How does a small protein hold on to a surface where greasy side chains lie among charges and exposed backbone? Covering nonpolar groups releases water, but any polar group buried with them needs a new partner. That is the problem posed by this target, an endonuclease III domain-containing protein from Selenomonas. All structures and outcomes here come from computation, and none has been measured.

The target sequence, possibly a single domain: MMLTSRELYDRLLTAFGPSAGWPGNRVTMMATAVMVQNTAWTAVVRAMGRFPQELTAEYLLALPLEELMDYIRPCGFMRRKAETIQTVMAWYGRYDFNAAKVEAAPQERLRQELLALKGIGEETADAILLYAFHKPVFVLDAYTRRLLSRLGGTARTDAERRAWFTEGVPATDKVYADYHWLLLEHGKRYCKKRPLCEECPLGDVCAKDGLEGKET

The starting minibinder, 65 residues long and our first running best: DDDDLDDEDFEFAFRFLLKYFPGFRREYPRYYSGEALKRAILKYLRQYFSIFASLNSFFLDDDDR

Predicted complex (target, then binder):
């Protein structure tokens, strides 16, 4: 019998421990989510150290593009990233830089607005909604899709995958954020493209579906 | 190695985590050696940035090894 999502969550929490918590500064979160695209996170740390002040949406929008590019140069792709950062902050400005107004808006509308922004994909849009605006959005990534398939799941669409992962799990931004982190850590450490099933904390209960030579 | 932070990077990271991560602020006084604190800093940074580093679905299901 395949694991339930709640059992999966509990096993991953036991294996990796609780999350470190999440930052309270949503503007910094949104900016760093863009800066980290296609680069080492250590480069983002270096870039963050270059800014002369705390990040606010107004500060980032007021910067000349070339100056913002200079601050984030360690991250690479600095013109694209600088433009995307200012675009996201301008989107936040449509809500008067007021998080309560964003949080009050319908989730699906916010998602479509974010997806319309150049440089913002589905996973980034969902992560902004989850982490910056506390919407109970379950973030799907490639690691999460791969794990469900290997566990023997039959879901064929992302809607079906979200339904599986959310069933029996508290529908809160905190739980979904922790789950997203746990699924990512598991996928990076064990359930890789070439999985480390012998060491995997799910090895005793995983179907290992679609894996060749996996009779352990 | 691309993951190596120098002493100045760690100093910034320490202040960043103190400012934005209440859990780190509560826990860091319990680290009684410089190496334990450094490991904690790396753990918090890795958790924070890993969430967002994986969000580039344009580049497909990659080989994270």
């Amino acid at each position: 019998m395949m694991l339930t999502s709640r059992e999966l969550y509990d096993r991953l929490l036991t294996a990796f421990g609780p999350s470190a918590g999440w930052p309270g500064n949503r503007v910094t979160m949104m900016a760093t989510a863009v800066m980290v695209q296609n680069t080492a996170w250590t480069a983002v740390v270096r870039a963050m150290g270059r800014f002369p002040q705390e990040l606010t949406a107004e500060y980032l929008l007021a910067l000349p593009l070339e100056e913002l590019m200079d601050y984030i140069r360690p991250c690479g792709f600095m013109r694209r990233k600088a433009e995307t950062i200012q675009t996201v902050m301008a989107w936040y400005g449509r809500y008067d830089f007021n998080a309560a107004k964003v949080e009050a808006a319908p989730q699906e509308r916010l998602r479509q607005e974010l997806l319309a922004l150049k440089g913002i994909g589905e996973e980034t849009a969902d992560a902004i909604l989850l982490y910056a605006f506390h919407k109970p959005v379950f973030v799907l990534d490639a690691y999460t899709r791969r794990l469900l398939s290997r566990l023997g799941g039959t879901a064929r669409t992302d809607a079906e995958r979200r339904a599986w992962f959310t069933e029996g799990v508290p529908a809160t931004d905190k739980v979904y954020a922790d789950y997203h982190w746990l699924l990512l850590e598991h996928g990076k450490r064990y359930c890789k493209k070439r999985p480390l099933c012998e060491e995997c904390p799910l090895g005793d209960v995983c179907a290992k579906d679609g894996l060749e030579g996996k009779e352990t | 190695d691309d993951d190596d932070l120098d002493d100045e990077d760690f100093e910034f990271a320490f202040r960043f985590l103190l400012k934005y991560f209440p859990g780190f602020r509560r826990e860091y006084p319990r680290y009684y050696s410089g190496e334990a604190l450094k490991r904690a800093i790396l753990k918090y940074l890795r958790q924070y940035f890993s969430i967002f580093a994986s969000l580039n679905s344009f580049f497909l299901d990659d080989d994270d090894r």

## A hydroxyl at position 12

What does F12Y do to the binder's first helix? It comes out far behind in the prediction. Phe12 lies against the target's Val45, Met48 and Gly49, while the variant cannot be placed reliably. A hydroxyl could be awkward to bury there, but without a pose the cause stays open.

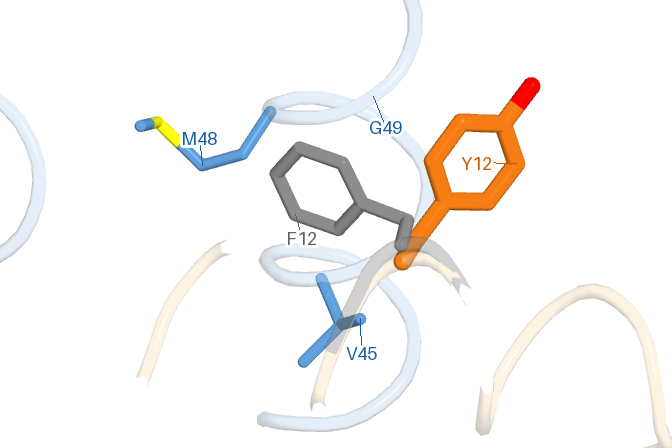
F12Y laid onto the earlier pose by Val45, Met48 and Gly49, with the old side chain gray, the new one orange and target residues blue. In every panel, a dashed line is a polar contact in that particular model; the text goes by what most predictions agree on, which may be fewer bonds.

## Tyrosine with methionine

And F12Y+F49M, which also alters the third helix? The pair underperforms badly in silico, again with no dependable pose. The binder's Phe49 normally nestles among the target's Thr32, Val36, Trp41, Val44 and Val45. Since F12Y alone already fares poorly, we cannot judge the methionine.

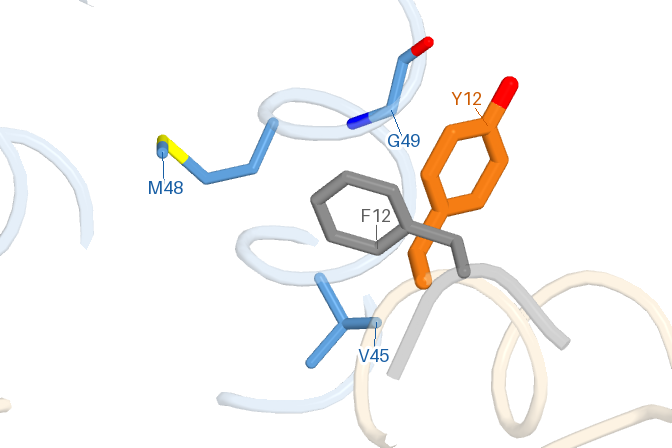
F12Y laid onto the earlier pose beside the target's Val45, Met48 and Gly49.

## Arginine at position 47

How does D4A+Q47R+S57V fare? It is predicted to diminish binding sharply. The binder's Gln47 hydrogen-bonds to the target backbone at Ala20 and Gly21 and touches Trp22 and Trp181; arginine keeps only contact with Ala20. Binder position 4 loses its backbone bond to the target's Arg46, Val57 scarcely touches, and the pose shifts. Lost hydrogen bonds may contribute, though no change is isolated.

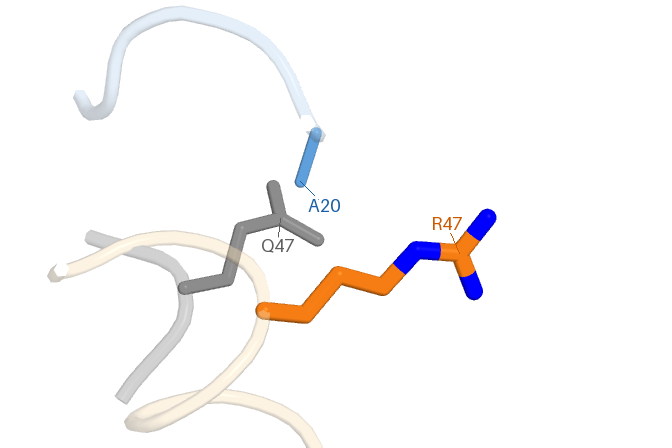
Q47R near the target's Ala20, with the old binder laid onto the new pose.

## Reshaping side chains

What about L5S+D9W+I51L? This design is expected to reduce affinity. The binder's Trp9 spreads over the target's Trp41, Thr42, Val45 and Arg46, but gives up aspartate's salt bridge. In the shifted pose, Ser5 lacks leucine's contact with the target's Thr42, and Leu51 misses the target's Tyr131 and His180, which isoleucine reaches. Broader contact in one place need not repay losses elsewhere.

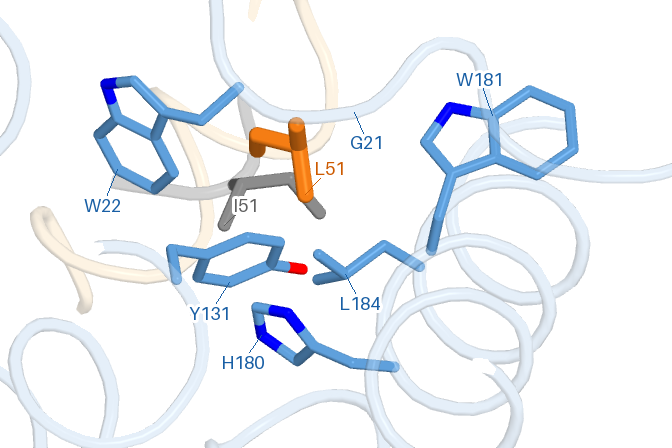
I51L among the target's Trp22, Tyr131, His180 and Trp181.

## Polar replacements for phenylalanine

What follows from F12N+F49H+F59N? A large drop in predicted binding, and no trustworthy pose. The binder's Phe59 has no steady contact to lose at this stage, so suspicion falls on Phe12 and Phe49, whose largely nonpolar surroundings offer polar replacements little in exchange for shedding water.

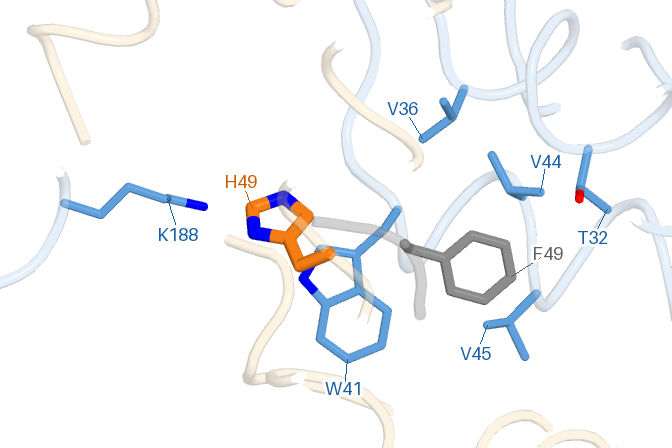
F49H laid onto the earlier pose among the target's Thr32, Val36, Trp41, Val44 and Val45.

## An amide at position 49

Where does G23L+L42A+F49N land? Far behind in the prediction, with its placement uncertain. The binder's Gly23 makes no lasting contact, and Leu42 only grazes the target's Trp41. A small, polar asparagine seems a poor substitute for the Phe49 ring, although the other changes could disturb the binder's helices.

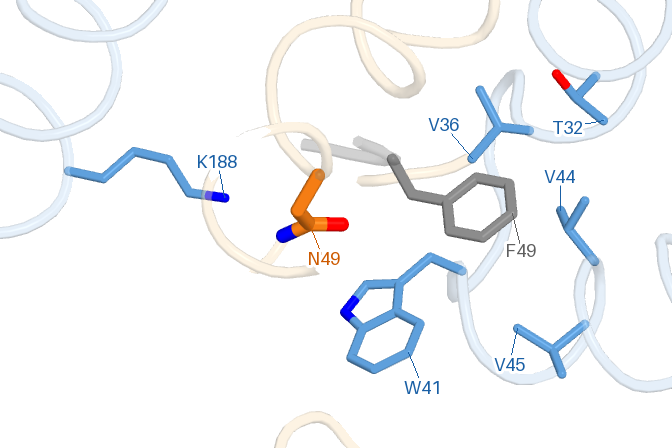
F49N laid onto the earlier pose near the target's Thr32, Val36, Trp41, Val44 and Val45.

## A charge at position 49

What does F49R do alone? It is expected to reduce affinity greatly. The binder shifts, and Arg49 retains the target's Trp41 but leaves Thr32, Val36, Val44 and Val45. With this position isolated, we can infer that the pocket prefers a nonpolar ring to a charge that needs water.

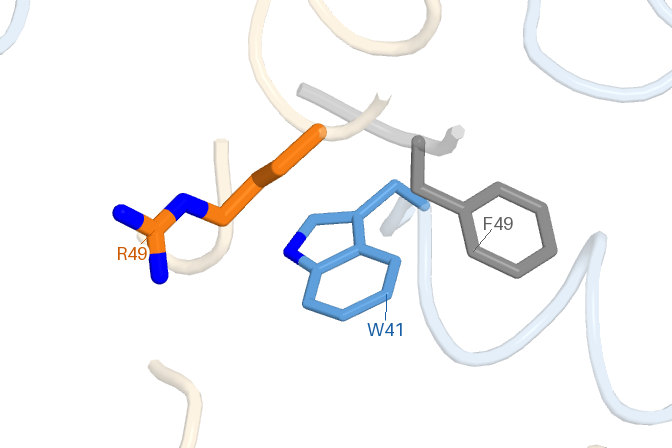
F49R beside the target's Trp41, with the old binder laid onto the new pose.

## A charge at position 42

How much does L42D matter? It underperforms heavily in silico and yields no reliable pose. The binder's Leu42 merely brushes the target's Trp41, so contacts hardly explain this. Aspartate is a poor helix former and might unsettle the third helix.

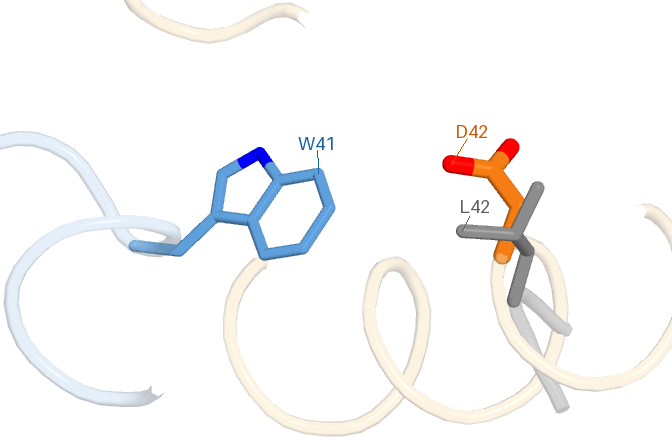
L42D near the target's Trp41.

## Asparagine and proline

What happens with Y20N+S57P? It comes out ahead in the prediction and becomes the running best. The binder's Tyr20 rests on the target's Asn25; Asn20 only skims that loop, and Pro57 lightly meets the target's Asn38. Elsewhere, binder Phe16 gains the target's Met48, while binder Phe52 trades the target's Tyr131 for Thr32 and Val36. The benefit may be indirect, through reseated rings, and neither change can claim it alone.

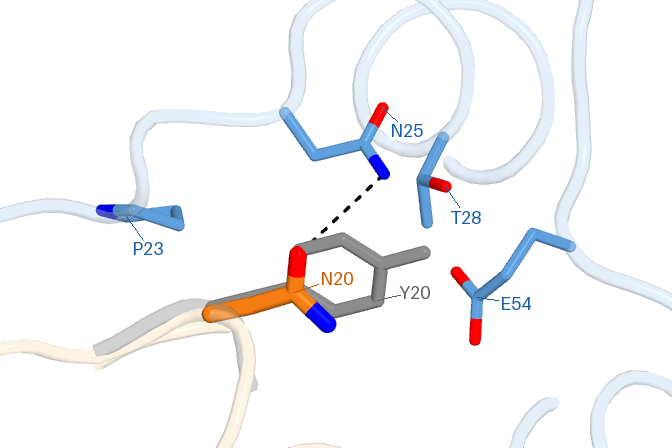
Y20N near the target's Pro23, Asn25, Thr28 and Glu54.

## Aspartate and serine for rings

With those changes in place, how does F12D+F21S+D62E do? It is predicted to diminish binding severely. The binder's Asp12 keeps the target's Gly49 but loses Met48, Ser21 hardly reaches the target's Pro23, and Glu62 leaves the target's Lys192 and Lys193. Small polar groups probably cannot replace the rings' nonpolar cover.

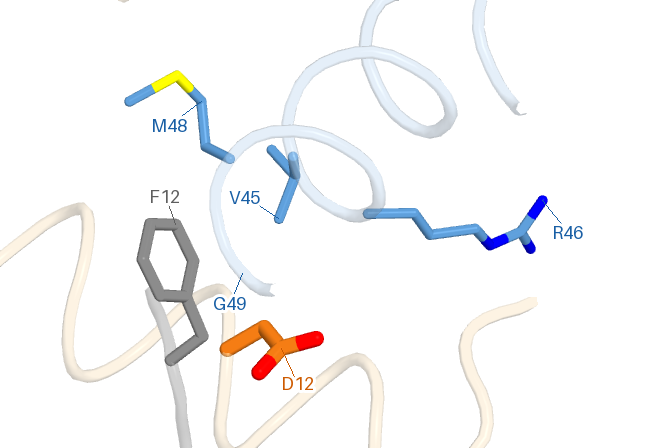
F12D beside the target's Val45, Arg46, Met48 and Gly49.

## A longer acid

What does the extra methylene of D9E bring? The design comes out behind in the prediction. Yet Glu9 forms a salt bridge with the target's Arg46, which Asp9 only touches in the running best. The contacts do not account for the loss, so a visible salt bridge is no guarantee.

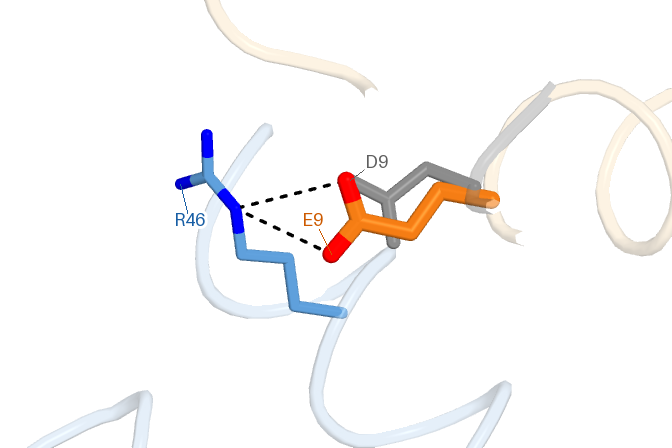
D9E next to the target's Arg46.

## Moving an aromatic ring

How about Y48L+D63W? It underperforms the running best in silico. In the binder's tail, Trp63 reaches the target's Tyr143, Gly187 and Lys188, where aspartate only grazes Lys193. But Leu48, though touching the target's Trp22 and Pro23, cannot make tyrosine's hydrogen bond to Thr32. That loss may outweigh the tail's gain.

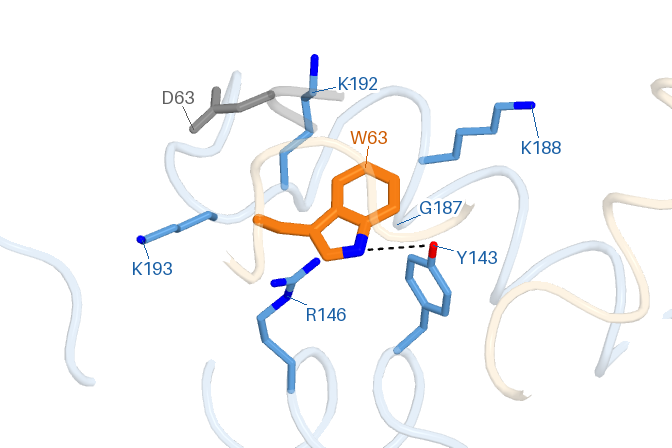
D63W near the target's Tyr143, Gly187 and Lys188, with the old binder laid onto the new pose.

## Histidine and glycine

What comes of Q47H+A53G? It finishes about level in the prediction, so the running best stays. The binder's His47 keeps glutamine's bond to the target's Gly21 backbone and swaps the one to Ala20 for one to Trp181. Position 53 makes only faint contact either way. Histidine seems able to fill glutamine's polar role.

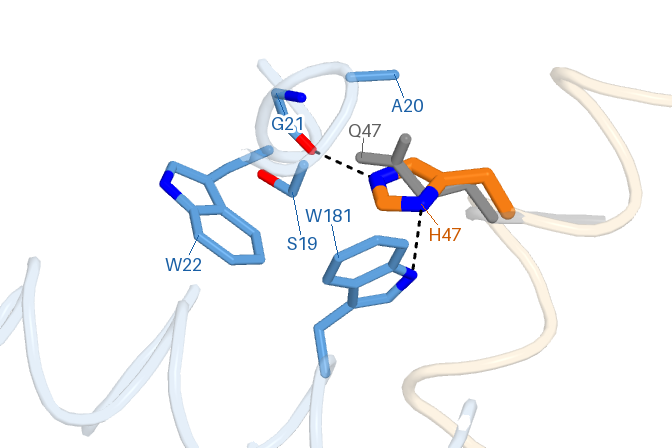
Q47H among the target's Ser19, Ala20, Gly21, Trp22 and Trp181.

## Serine and two tyrosines

And D1S+F12Y+F59Y? This design is expected to enhance affinity and becomes the running best. The binder's Tyr12 leaves the target's Met48, keeps Gly49 and adds Val45, Arg46 and Arg50, a more polar setting that could suit a hydroxyl. Binder position 1 loses its backbone bond to the target's Thr42, and Tyr59 stays on the target's Trp41. F12Y fares badly in the starting design, so its effect seems to depend on context, and it cannot take sole credit here.

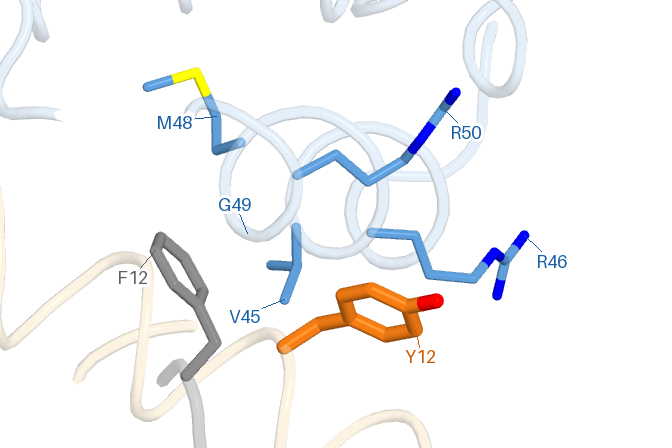
F12Y against the target's Val45, Arg46, Met48, Gly49 and Arg50.

## Away from the interface

What should we expect from L17F+E27V+A40V, spread over all three helices? It falls far behind in the prediction. None of these positions steadily touches the target, before or after. Still, the binder's Lys19 loses the target's Pro52, and its Asn20 loses a bond to the target's Leu55 backbone. Altered packing within the binder may be responsible.

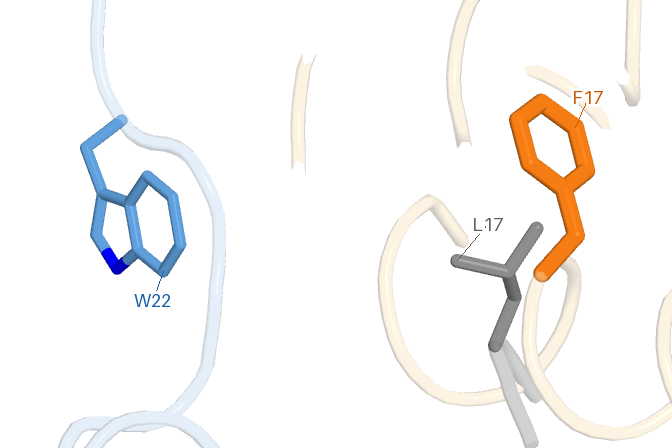
L17F, with the target's Trp22 shown.

## Leucine near the N-terminus

What does D2L do in the binder's opening loop? It is predicted to boost binding and becomes the running best. Asp2 barely meets the target's Thr42, whereas Leu2 lies against Trp41, whose broad indole plausibly suits a nonpolar partner. The binder's Ala53 also gains that tryptophan, while its Leu5 and Leu45 let go.

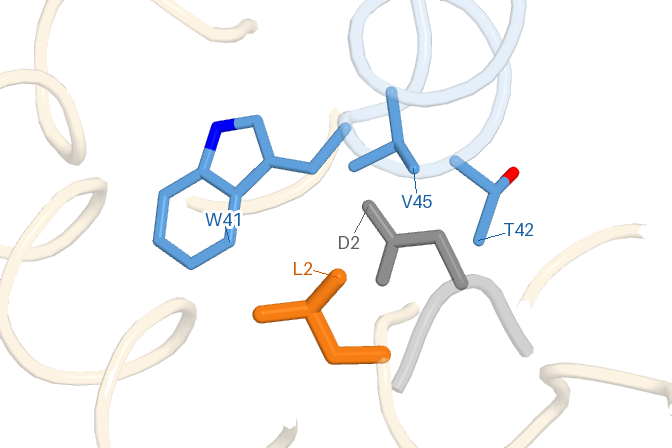
D2L near the target's Trp41, Thr42 and Val45, with the old binder laid onto the new pose.

## What the target wants

The overall best design carries D1S+D2L+F12Y+Y20N+S57P+F59Y and comes out far ahead of the start in the prediction, with a confidently modelled interface.

Its sequence: SLDDLDDEDFEYAFRFLLKNFPGFRREYPRYYSGEALKRAILKYLRQYFSIFASLNPFYLDDDDR

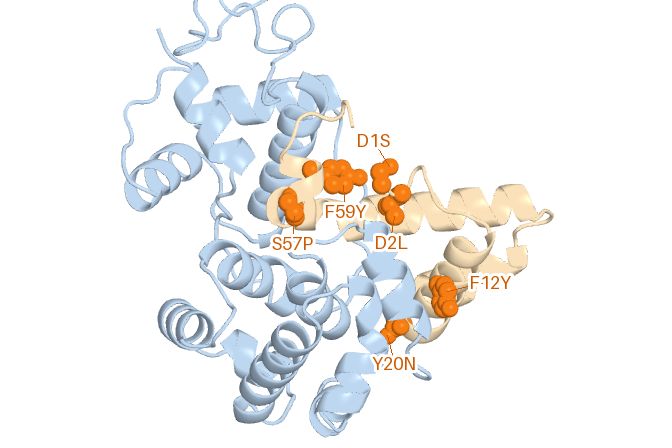
The final complex, with the target pale blue, the binder pale orange and side chains that differ from the start as orange spheres.

The predictions favor a hydrophobic center in the binder's third helix. Phe49, the best tested, sits against the target's Thr32, Trp41, Val44 and Val45, while Ile51 and Phe52 cover the target's Trp22 and Met29. They also favor an aromatic ring at binder position 12, with tyrosine depending on context, and leucine at position 2 against the target's Trp41.

Around that center, they favor well-placed polar groups on the binder: Tyr48 bonding to the target's Thr32, glutamine or histidine at 47 bonding to the target's Gly21 backbone, and aspartate rather than glutamate at 9, facing the target's Arg46. Asn20 and Pro57 are supported only as a pair.

They disfavor charged or strongly polar replacements for Phe49, aspartate at 42, and designs with small polar residues at 12. They also counsel care with positions that scarcely touch the target, since those may hold the contacting side chains in place.